Designing a minibinder against a bacterial polyketide cyclase family protein

The target is a bacterial protein of the polyketide cyclase / dehydrase and lipid transport family, possibly a single domain of it. The site centres on a short helix rich in aromatic and aliphatic side chains, together with a lysine-bearing strand and a more polar stretch of loop and helix.

Target sequence: MILRDSVKIEAAPEAVFGFFEDMESNYLEWHPDHVVFQWVSGRGLKEGNAFYFEEYIRGKLFKKRVAFTRITPGRHIEFAPTFWLMRFFLPRMLFRMEPQPGGCEFIAEIHLRLGPLARRANAKDLDAVREHMRVEGVNIKRIVEARADGSLGEGE

Starting binder, a helical protein of 87 residues: DLEEEFEELADEYVDDETVKEYLLTIFRRLVRFVERLEDIDEFDEEELDQFMDLFSDLPEDEQEFVRKMLRKLKEYVRRVKERRRRR

Predicted starting complex, target first:
């Protein structure tokens, strides 16, 4: 099962990727329910580096430690839980920036290995996660586009 | 036999035969996953509780089944690590 959300961002894919390069500054601005971001093994967007984060979803605090499994600069950020039991059920979480005329498409995906049980086992949390992903998409679009306009700011 | 223990728990806690078979299938696959990992960490009750969020919409008896299965898996992981240490 794959939870997927996408949004068009009127900024270069590199600007969106750059947002993730500075998550220590950007994580709390990205979503009102984001609580903590910390590098826990290495620092920066590099395969094998790990980070810890906390966020509220449906009023519950979720705490996750993840490691990057694939990084393609300006295009792809993929990670999975460091805890092997959680990684079995959540093998892939990713962001993609696909170039388009006038900017990029920003894609977020969460892959679940529950199959037919996913909706029965976790339906309300899945719906809340979809909404959380949508809001994250809307907010990163607003932030990155505003920063791009600010850097060009004189031509209005 | 861990698989027999899973089946006995499923019969005790899960009435729906379709749900029972799905849960048993997932846990059998999970055991095979453990067996293929070279380096596997034990997990504690806090990590188990966090993991139960994946099953939060199941009826309470089915959640209790999953919880008991995870505790058996925790024991199994400890035994696997002990066996590998003695190699």
């Amino acid at each position: 099962m794959i939870l997927r959300d996408s949004v068009k961002i009127e900024a270069a894919p590199e600007a969106v990727f750059g947002f993730f390069e500075d998550m220590e500054s950007n994580y709390l601005e990205w979503h009102p329910d984001h609580v903590v971001f910390q590098w826990v093994s290495g620092r920066g967007l590099k395969e094998g580096n790990a980070f810890y984060f906390e966020e509220y979803i449906r009023g519950k605090l979720f705490k996750k430690r993840v490691a990057f499994t694939r990084i393609t600069p300006g295009r792809h950020i993929e990670f999975a839980p460091t805890f092997w039991l959680m990684r079995f059920f959540l093998p892939r979480m990713l962001f993609r920036m696909e170039p388009q005329p006038g900017g990029c498409e920003f894609i977020a995906e969460i892959h679940l290995r529950l199959g037919p049980l996913a909706r029965r086992a976790n339906a309300k949390d899945l719906d809340a996660v979809r909404e959380h992903m949508r809001v994250e998409g809307v907010n990163i679009k607003r932030i990155v586009e505003a920063r791009a306009d600010g850097s060009l700011g004189e031509g209005e | 036999d861990l698989e027999e223990e899973f089946e006995e728990l499923a019969d005790e806690y899960v009435d729906d035969e379709t749900v029972k078979e799905y849960l048993l299938t997932i846990f059998r696959r999970l055991v095979r996953f453990v067996e293929r990992l070279e380096d596997i960490d034990e997990f504690d009750e806090e990590e188990l509780d966090q993991f139960m969020d994946l099953f939060s919409d199941l009826p309470e008896d089915e959640q209790e089944f999953v919880r008991k299965m995870l505790r058996k898996l925790k024991e199994y992981v400890r035994r696997v690590k002990e066996r590998r240490r003695r190699r």

Both the structures and the effect of each change on binding are computational predictions, not measurements.

Initially, binder Leu30, Phe33, Phe43 and Phe51 help cover the target's hydrophobic patch of Phe83, Trp84, Leu85, Met86, Phe88 and Phe89. Binder Asp53 reaches the strand, and the binder loop from Ser56 to Leu58 meets the target between Arg120 and Asp125.

1. R29Q/D53L is expected to help. In the binder's second helix, Gln29 rests on target Phe88 as the arginine does. In the third helix, Leu53 gives up the aspartate's salt bridge to target Lys60 but stays against Phe62, plausibly a better partner for a nonpolar side chain. Nearby, binder Gln50 gains hydrogen bonds to the backbone of target Leu61 and Lys63, while some contacts with target Leu114, Pro116 and Ala121 are lost. Neither replacement can be credited alone, and both are carried forward.

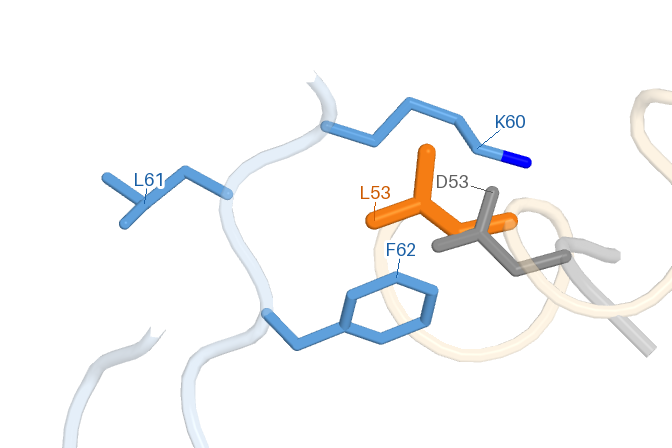
D53L is shown with the old side chain in gray, the new one in orange, and target Lys60, Leu61 and Phe62 in blue. Only one of the repeated predictions is pictured each time, with dashes for its possible hydrogen bonds; some don't hold up in repeat predictions, and the text doesn't count them.

2. E47Q/F51Y is predicted to be strongly deleterious. In the best design so far, both positions lie in the third helix, Glu47 against target Phe83 and Phe51 against target Leu85, Met86 and Phe89. The variant cannot be placed reliably on the target. Burying a tyrosine hydroxyl among greasy side chains may be costly, though the lost charge could also matter.

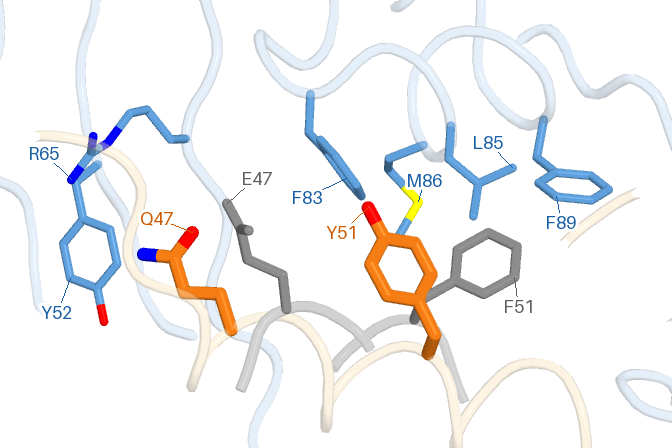
F51Y and E47Q are shown with target residues including Phe83, Leu85, Met86 and Phe89.

3. F33Y/R36Q is predicted to be neutral and is not kept. On the second helix, Tyr33 lies against target Trp84 and Phe88 just as phenylalanine does, suggesting room for a hydroxyl here. Binder position 36 makes no lasting target contact as either arginine or glutamine.

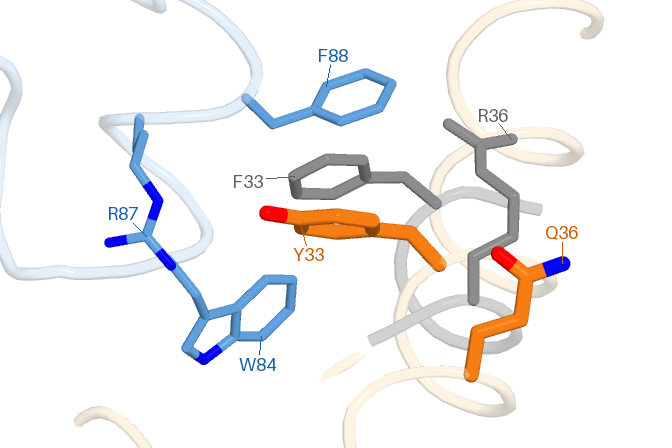
F33Y and R36Q appear beside target Trp84, Arg87 and Phe88.

4. With E47R/Q50L, the design is much less likely to bind, by the model. No dependable binding arrangement emerges. Leucine lacks the amide with which binder Gln50 can hydrogen-bond to the backbone of target Leu61 and Lys63, so an anchor on the strand may be gone. The charge reversal next to target Phe83 is another possible cause.

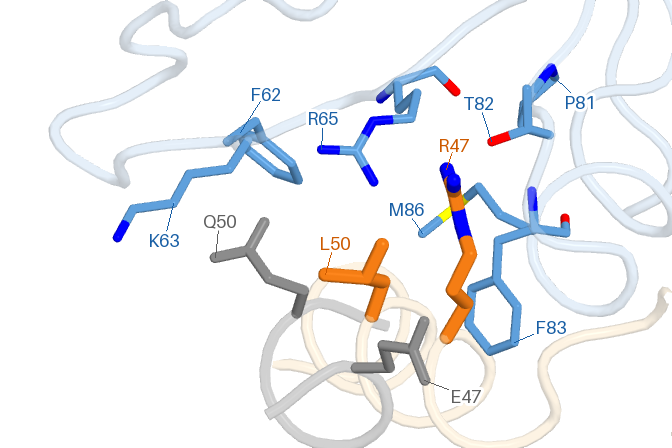
Q50L and E47R are laid onto the earlier design's pose, near target Phe62, Lys63, Arg65 and Phe83.

5. L37A/D41E is expected to make little difference, so the best design so far stands. Both positions are in the loop after the second helix. Ala37 no longer reaches target Trp84, while Glu41 preserves the hydrogen bond to it, which makes sense for a bond formed by the binder's backbone. The Leu37 contact appears dispensable.

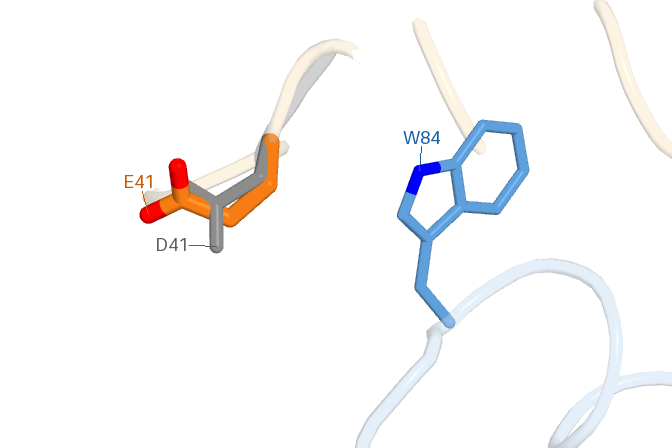
D41E is shown next to target Trp84.

6. F43W/D57G leaves predicted binding about the same and is set aside. Trp43, in that same loop, covers target Phe83, Trp84 and Leu85 as phenylalanine does. In the next binder loop, Gly57 only grazes target Ala121 and Asn122. Removing the aspartate sacrifices a salt bridge to target Arg58 but also takes a negative charge away from the vicinity of target Asp125, and these effects may offset each other.

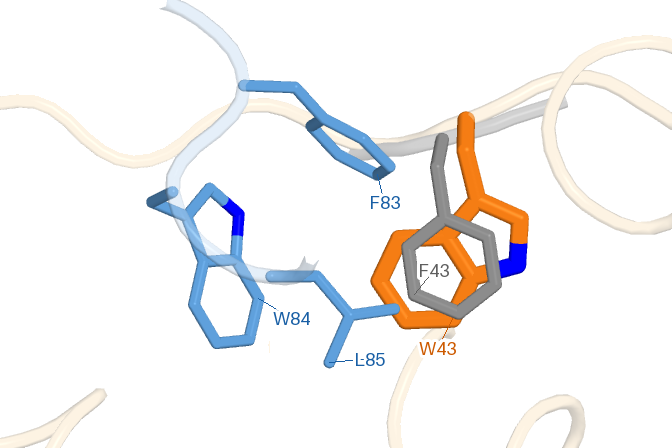
F43W is drawn with target Phe83, Trp84 and Leu85.

7. Q50W/F51Y is expected to hurt badly. The model finds no convincing fit to the target. Tryptophan puts a bulky ring where binder Gln50 bonds to the target strand, and tyrosine again brings a hydroxyl toward target Leu85, Met86 and Phe89. This echoes rounds 2 and 4 without separating the two positions.

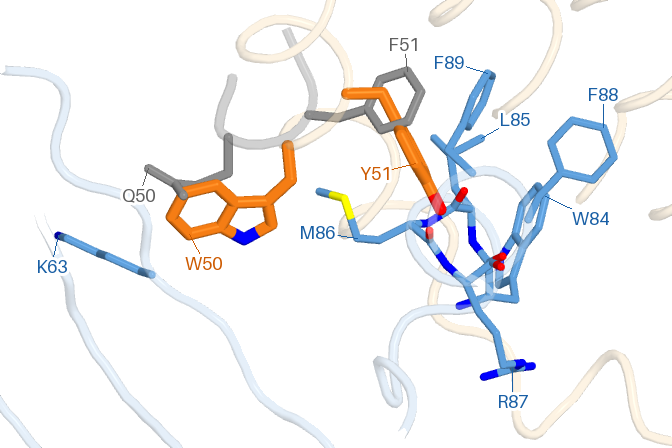
Q50W and F51Y are superimposed on the earlier design's pose, with target Lys63, Leu85, Met86 and Phe89 among the residues drawn.

8. For L37F/L54A the prediction is neutral, and neither replacement is retained. Phe37 does not maintain the leucine's contact with target Trp84. In the third helix, Ala54 leaves target Met86 and merely brushes Asn122, while binder Gln50 picks up target Phe62. Neither leucine seems essential in this setting.

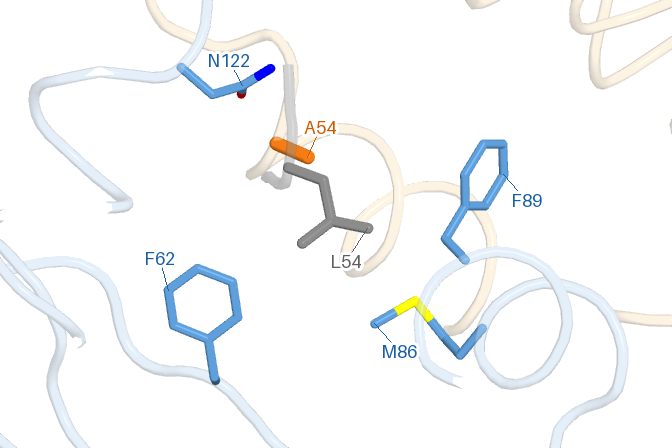
L54A is shown with target Phe62, Met86, Phe89 and Asn122.

9. The F43K/F51W variant is expected to be a far weaker binder. Lys43 loses the aromatic ring's hold on target Phe83, Trp84 and Leu85, although Trp51 still meets target Leu85, Met86 and Phe89. The hydrogen bonds from binder Asp41 to target Trp84 and from binder Gln50 to target Leu61 also disappear. A charge probably suits this patch poorly, and the larger ring at position 51 may displace its neighbours.

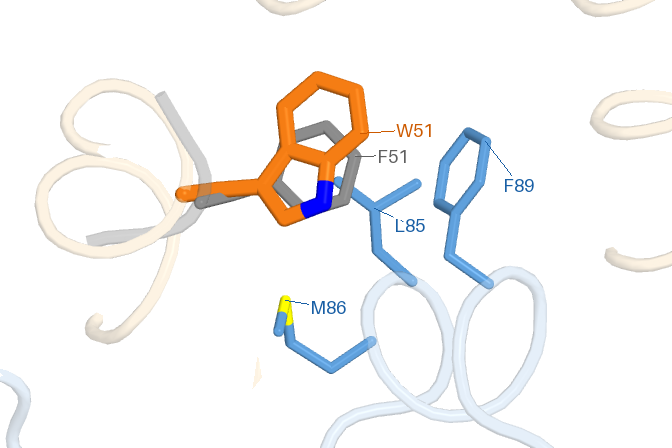
F51W appears against target Leu85, Met86 and Phe89.

10. L30S/F43W/L58F is predicted to be highly deleterious. In the best design so far, Leu30 in the second helix touches target Leu85 and Phe88, Phe43 covers the same patch, and Leu58 sits on target Ala121. The variant has no trustworthy placement. Small, polar serine could leave a gap in the hydrophobic interface, but three simultaneous replacements obscure the cause.

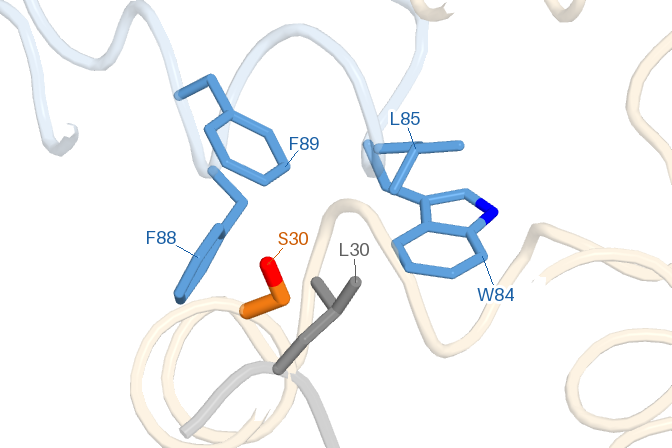
L30S is laid onto the earlier design's pose beside target Trp84, Leu85, Phe88 and Phe89.

11. L30Y/S56Y makes binding much less likely, by the model. Yet Tyr30 keeps target Leu85 and Phe88, adds Trp84 and Phe89, and hydrogen-bonds to the Leu85 backbone. In the binder loop, Tyr56 leans on target Lys60 where serine forms a hydrogen bond. These contacts do not explain so large a decline, and they show that touching more of the target is no guarantee of improvement.

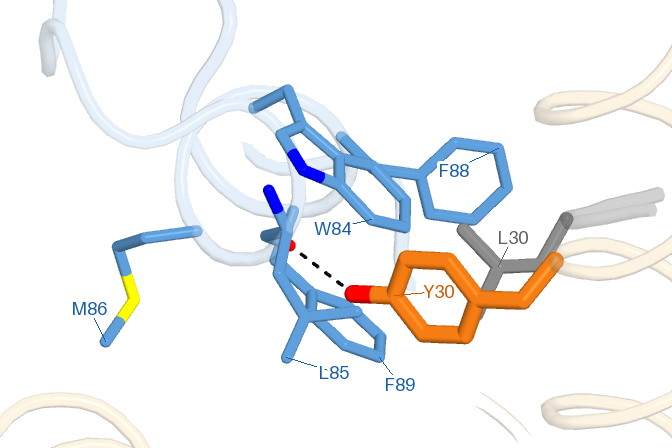
L30Y is shown among target Trp84, Leu85, Met86, Phe88 and Phe89.

12. L24V/F51L is predicted to be beneficial. Binder position 24, in the second helix, has no stable target contact before or after. Leu51 retains target Leu85, Met86 and Phe89, and new contacts link binder Val19 to target Leu117, binder Leu53 to target Lys60, and binder Asp57 to the backbone of target Asp125. A smaller hydrophobic side chain may let the binder settle closer, though Val24 could contribute indirectly. Both replacements join the best design so far.

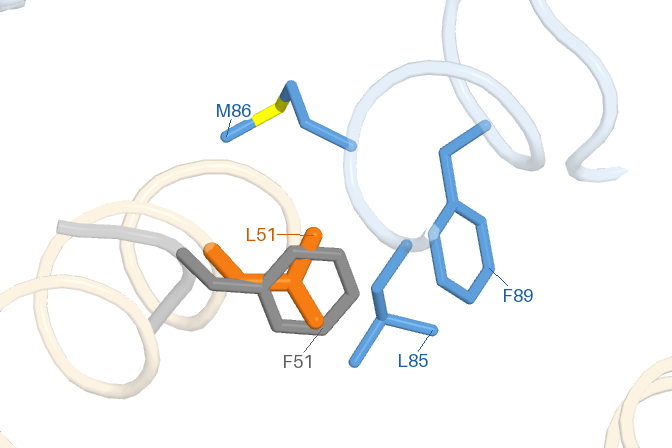
F51L is drawn with target Leu85, Met86 and Phe89.

13. D57F/L58I is expected to hurt severely. Beforehand, binder Asp57 hydrogen-bonds to the backbone of target Ala123, Lys124 and Asp125 and pairs with target Arg58, while binder Leu58 touches target Ala121. Afterwards, the binder's position is uncertain. Phenylalanine cannot supply those polar interactions, but since glycine is tolerated in round 6, the ring's bulk or the branching of Ile58 may matter as much.

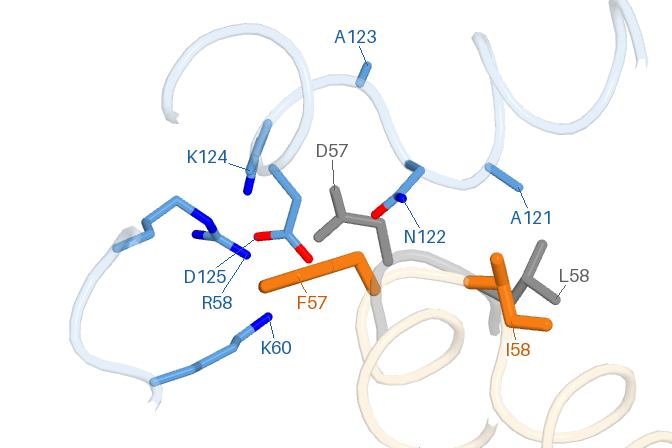
D57F and L58I are overlaid on the earlier design's pose, with target Arg58, Lys60 and Ala121 through Asp125.

14. The F33Y/F43W/L58F variant is expected to be a stronger binder. Tyr33 and Trp43 keep their predecessors' partners around target Trp84. Phe58 exchanges target Ala121 for Leu114, Pro116 and Leu117, a nonpolar surface that plausibly suits a broad ring. Binder Asp57 gains a hydrogen bond to the backbone of target Leu126, while binder Val19 and Tyr22 release target Leu117. The benefit belongs to the combination, and all three are kept. Trp43 and Phe58 also occur in round 10, which casts suspicion on Ser30 there, although the backgrounds differ.

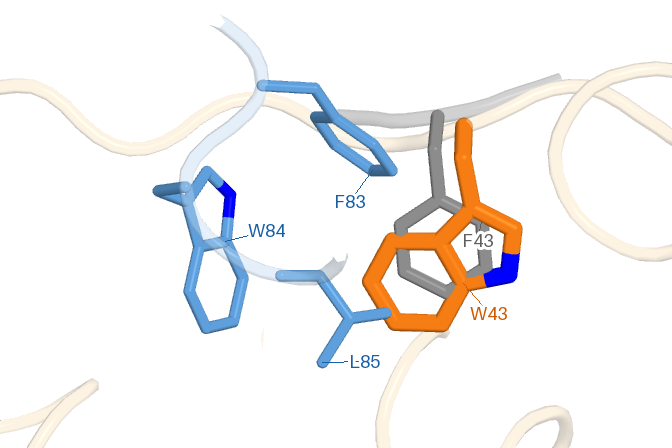
F43W is shown beside target Phe83, Trp84 and Leu85.

15. L54K/S56Q is predicted to be very deleterious and is discarded. In the best design so far, Leu54 lies against target Met86 and Phe89, and Ser56 hydrogen-bonds to target Asp125. The variant yields no reliable complex. Alanine is tolerated at position 54 in round 8, so burying a charge seems a likelier problem than losing leucine, and glutamine may also be too long for the serine's place.

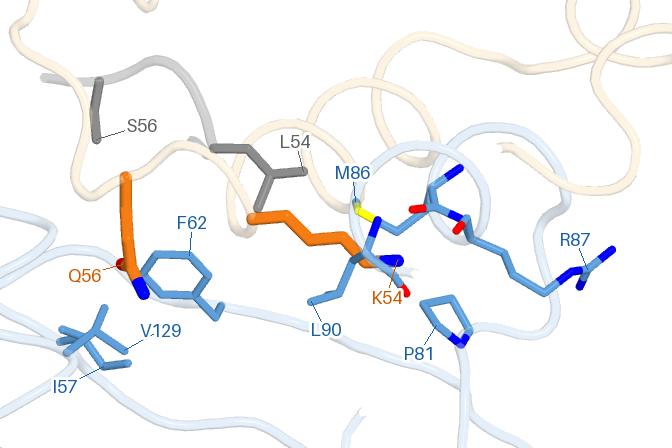
L54K and S56Q are laid onto the earlier design's pose, with target residues including Phe62, Met86 and Leu90.

The overall best is the design from round 14, carrying L24V/R29Q/F33Y/F43W/F51L/D53L/L58F, and it is expected to be a far stronger binder than the starting design.

Final sequence: DLEEEFEELADEYVDDETVKEYLVTIFRQLVRYVERLEDIDEWDEEELDQLMLLFSDFPEDEQEFVRKMLRKLKEYVRRVKERRRRR

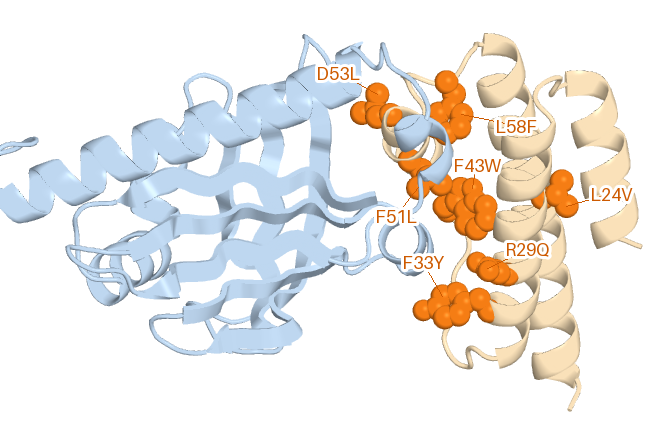
The whole final complex is shown with the target in pale blue, the binder in pale orange, and side chains that differ from the start as orange spheres.

The predictions favor a well-fitted hydrophobic cover over target Phe83 to Phe89. On the binder, that means leucine at positions 30 and 51, aromatic rings at 33 and 43 around target Trp84, and a nonpolar residue at 54. At the strand, they favor binder Gln50 for hydrogen bonds to the target backbone and Leu53 against target Phe62. In the binder loop, they favor small, polar Ser56 and Asp57 near target Lys124 to Leu126, with Phe58 on target Leu114, Pro116 and Leu117. Binder positions 36, 37 and 41 appear more forgiving.

Because replacements always come in groups, what to avoid is inferred. The predictions disfavor binders with lysine at 43 or 54, serine or tyrosine at 30, tyrosine or tryptophan at 51, a hydrophobic residue at 50, or larger side chains at 56 and 57.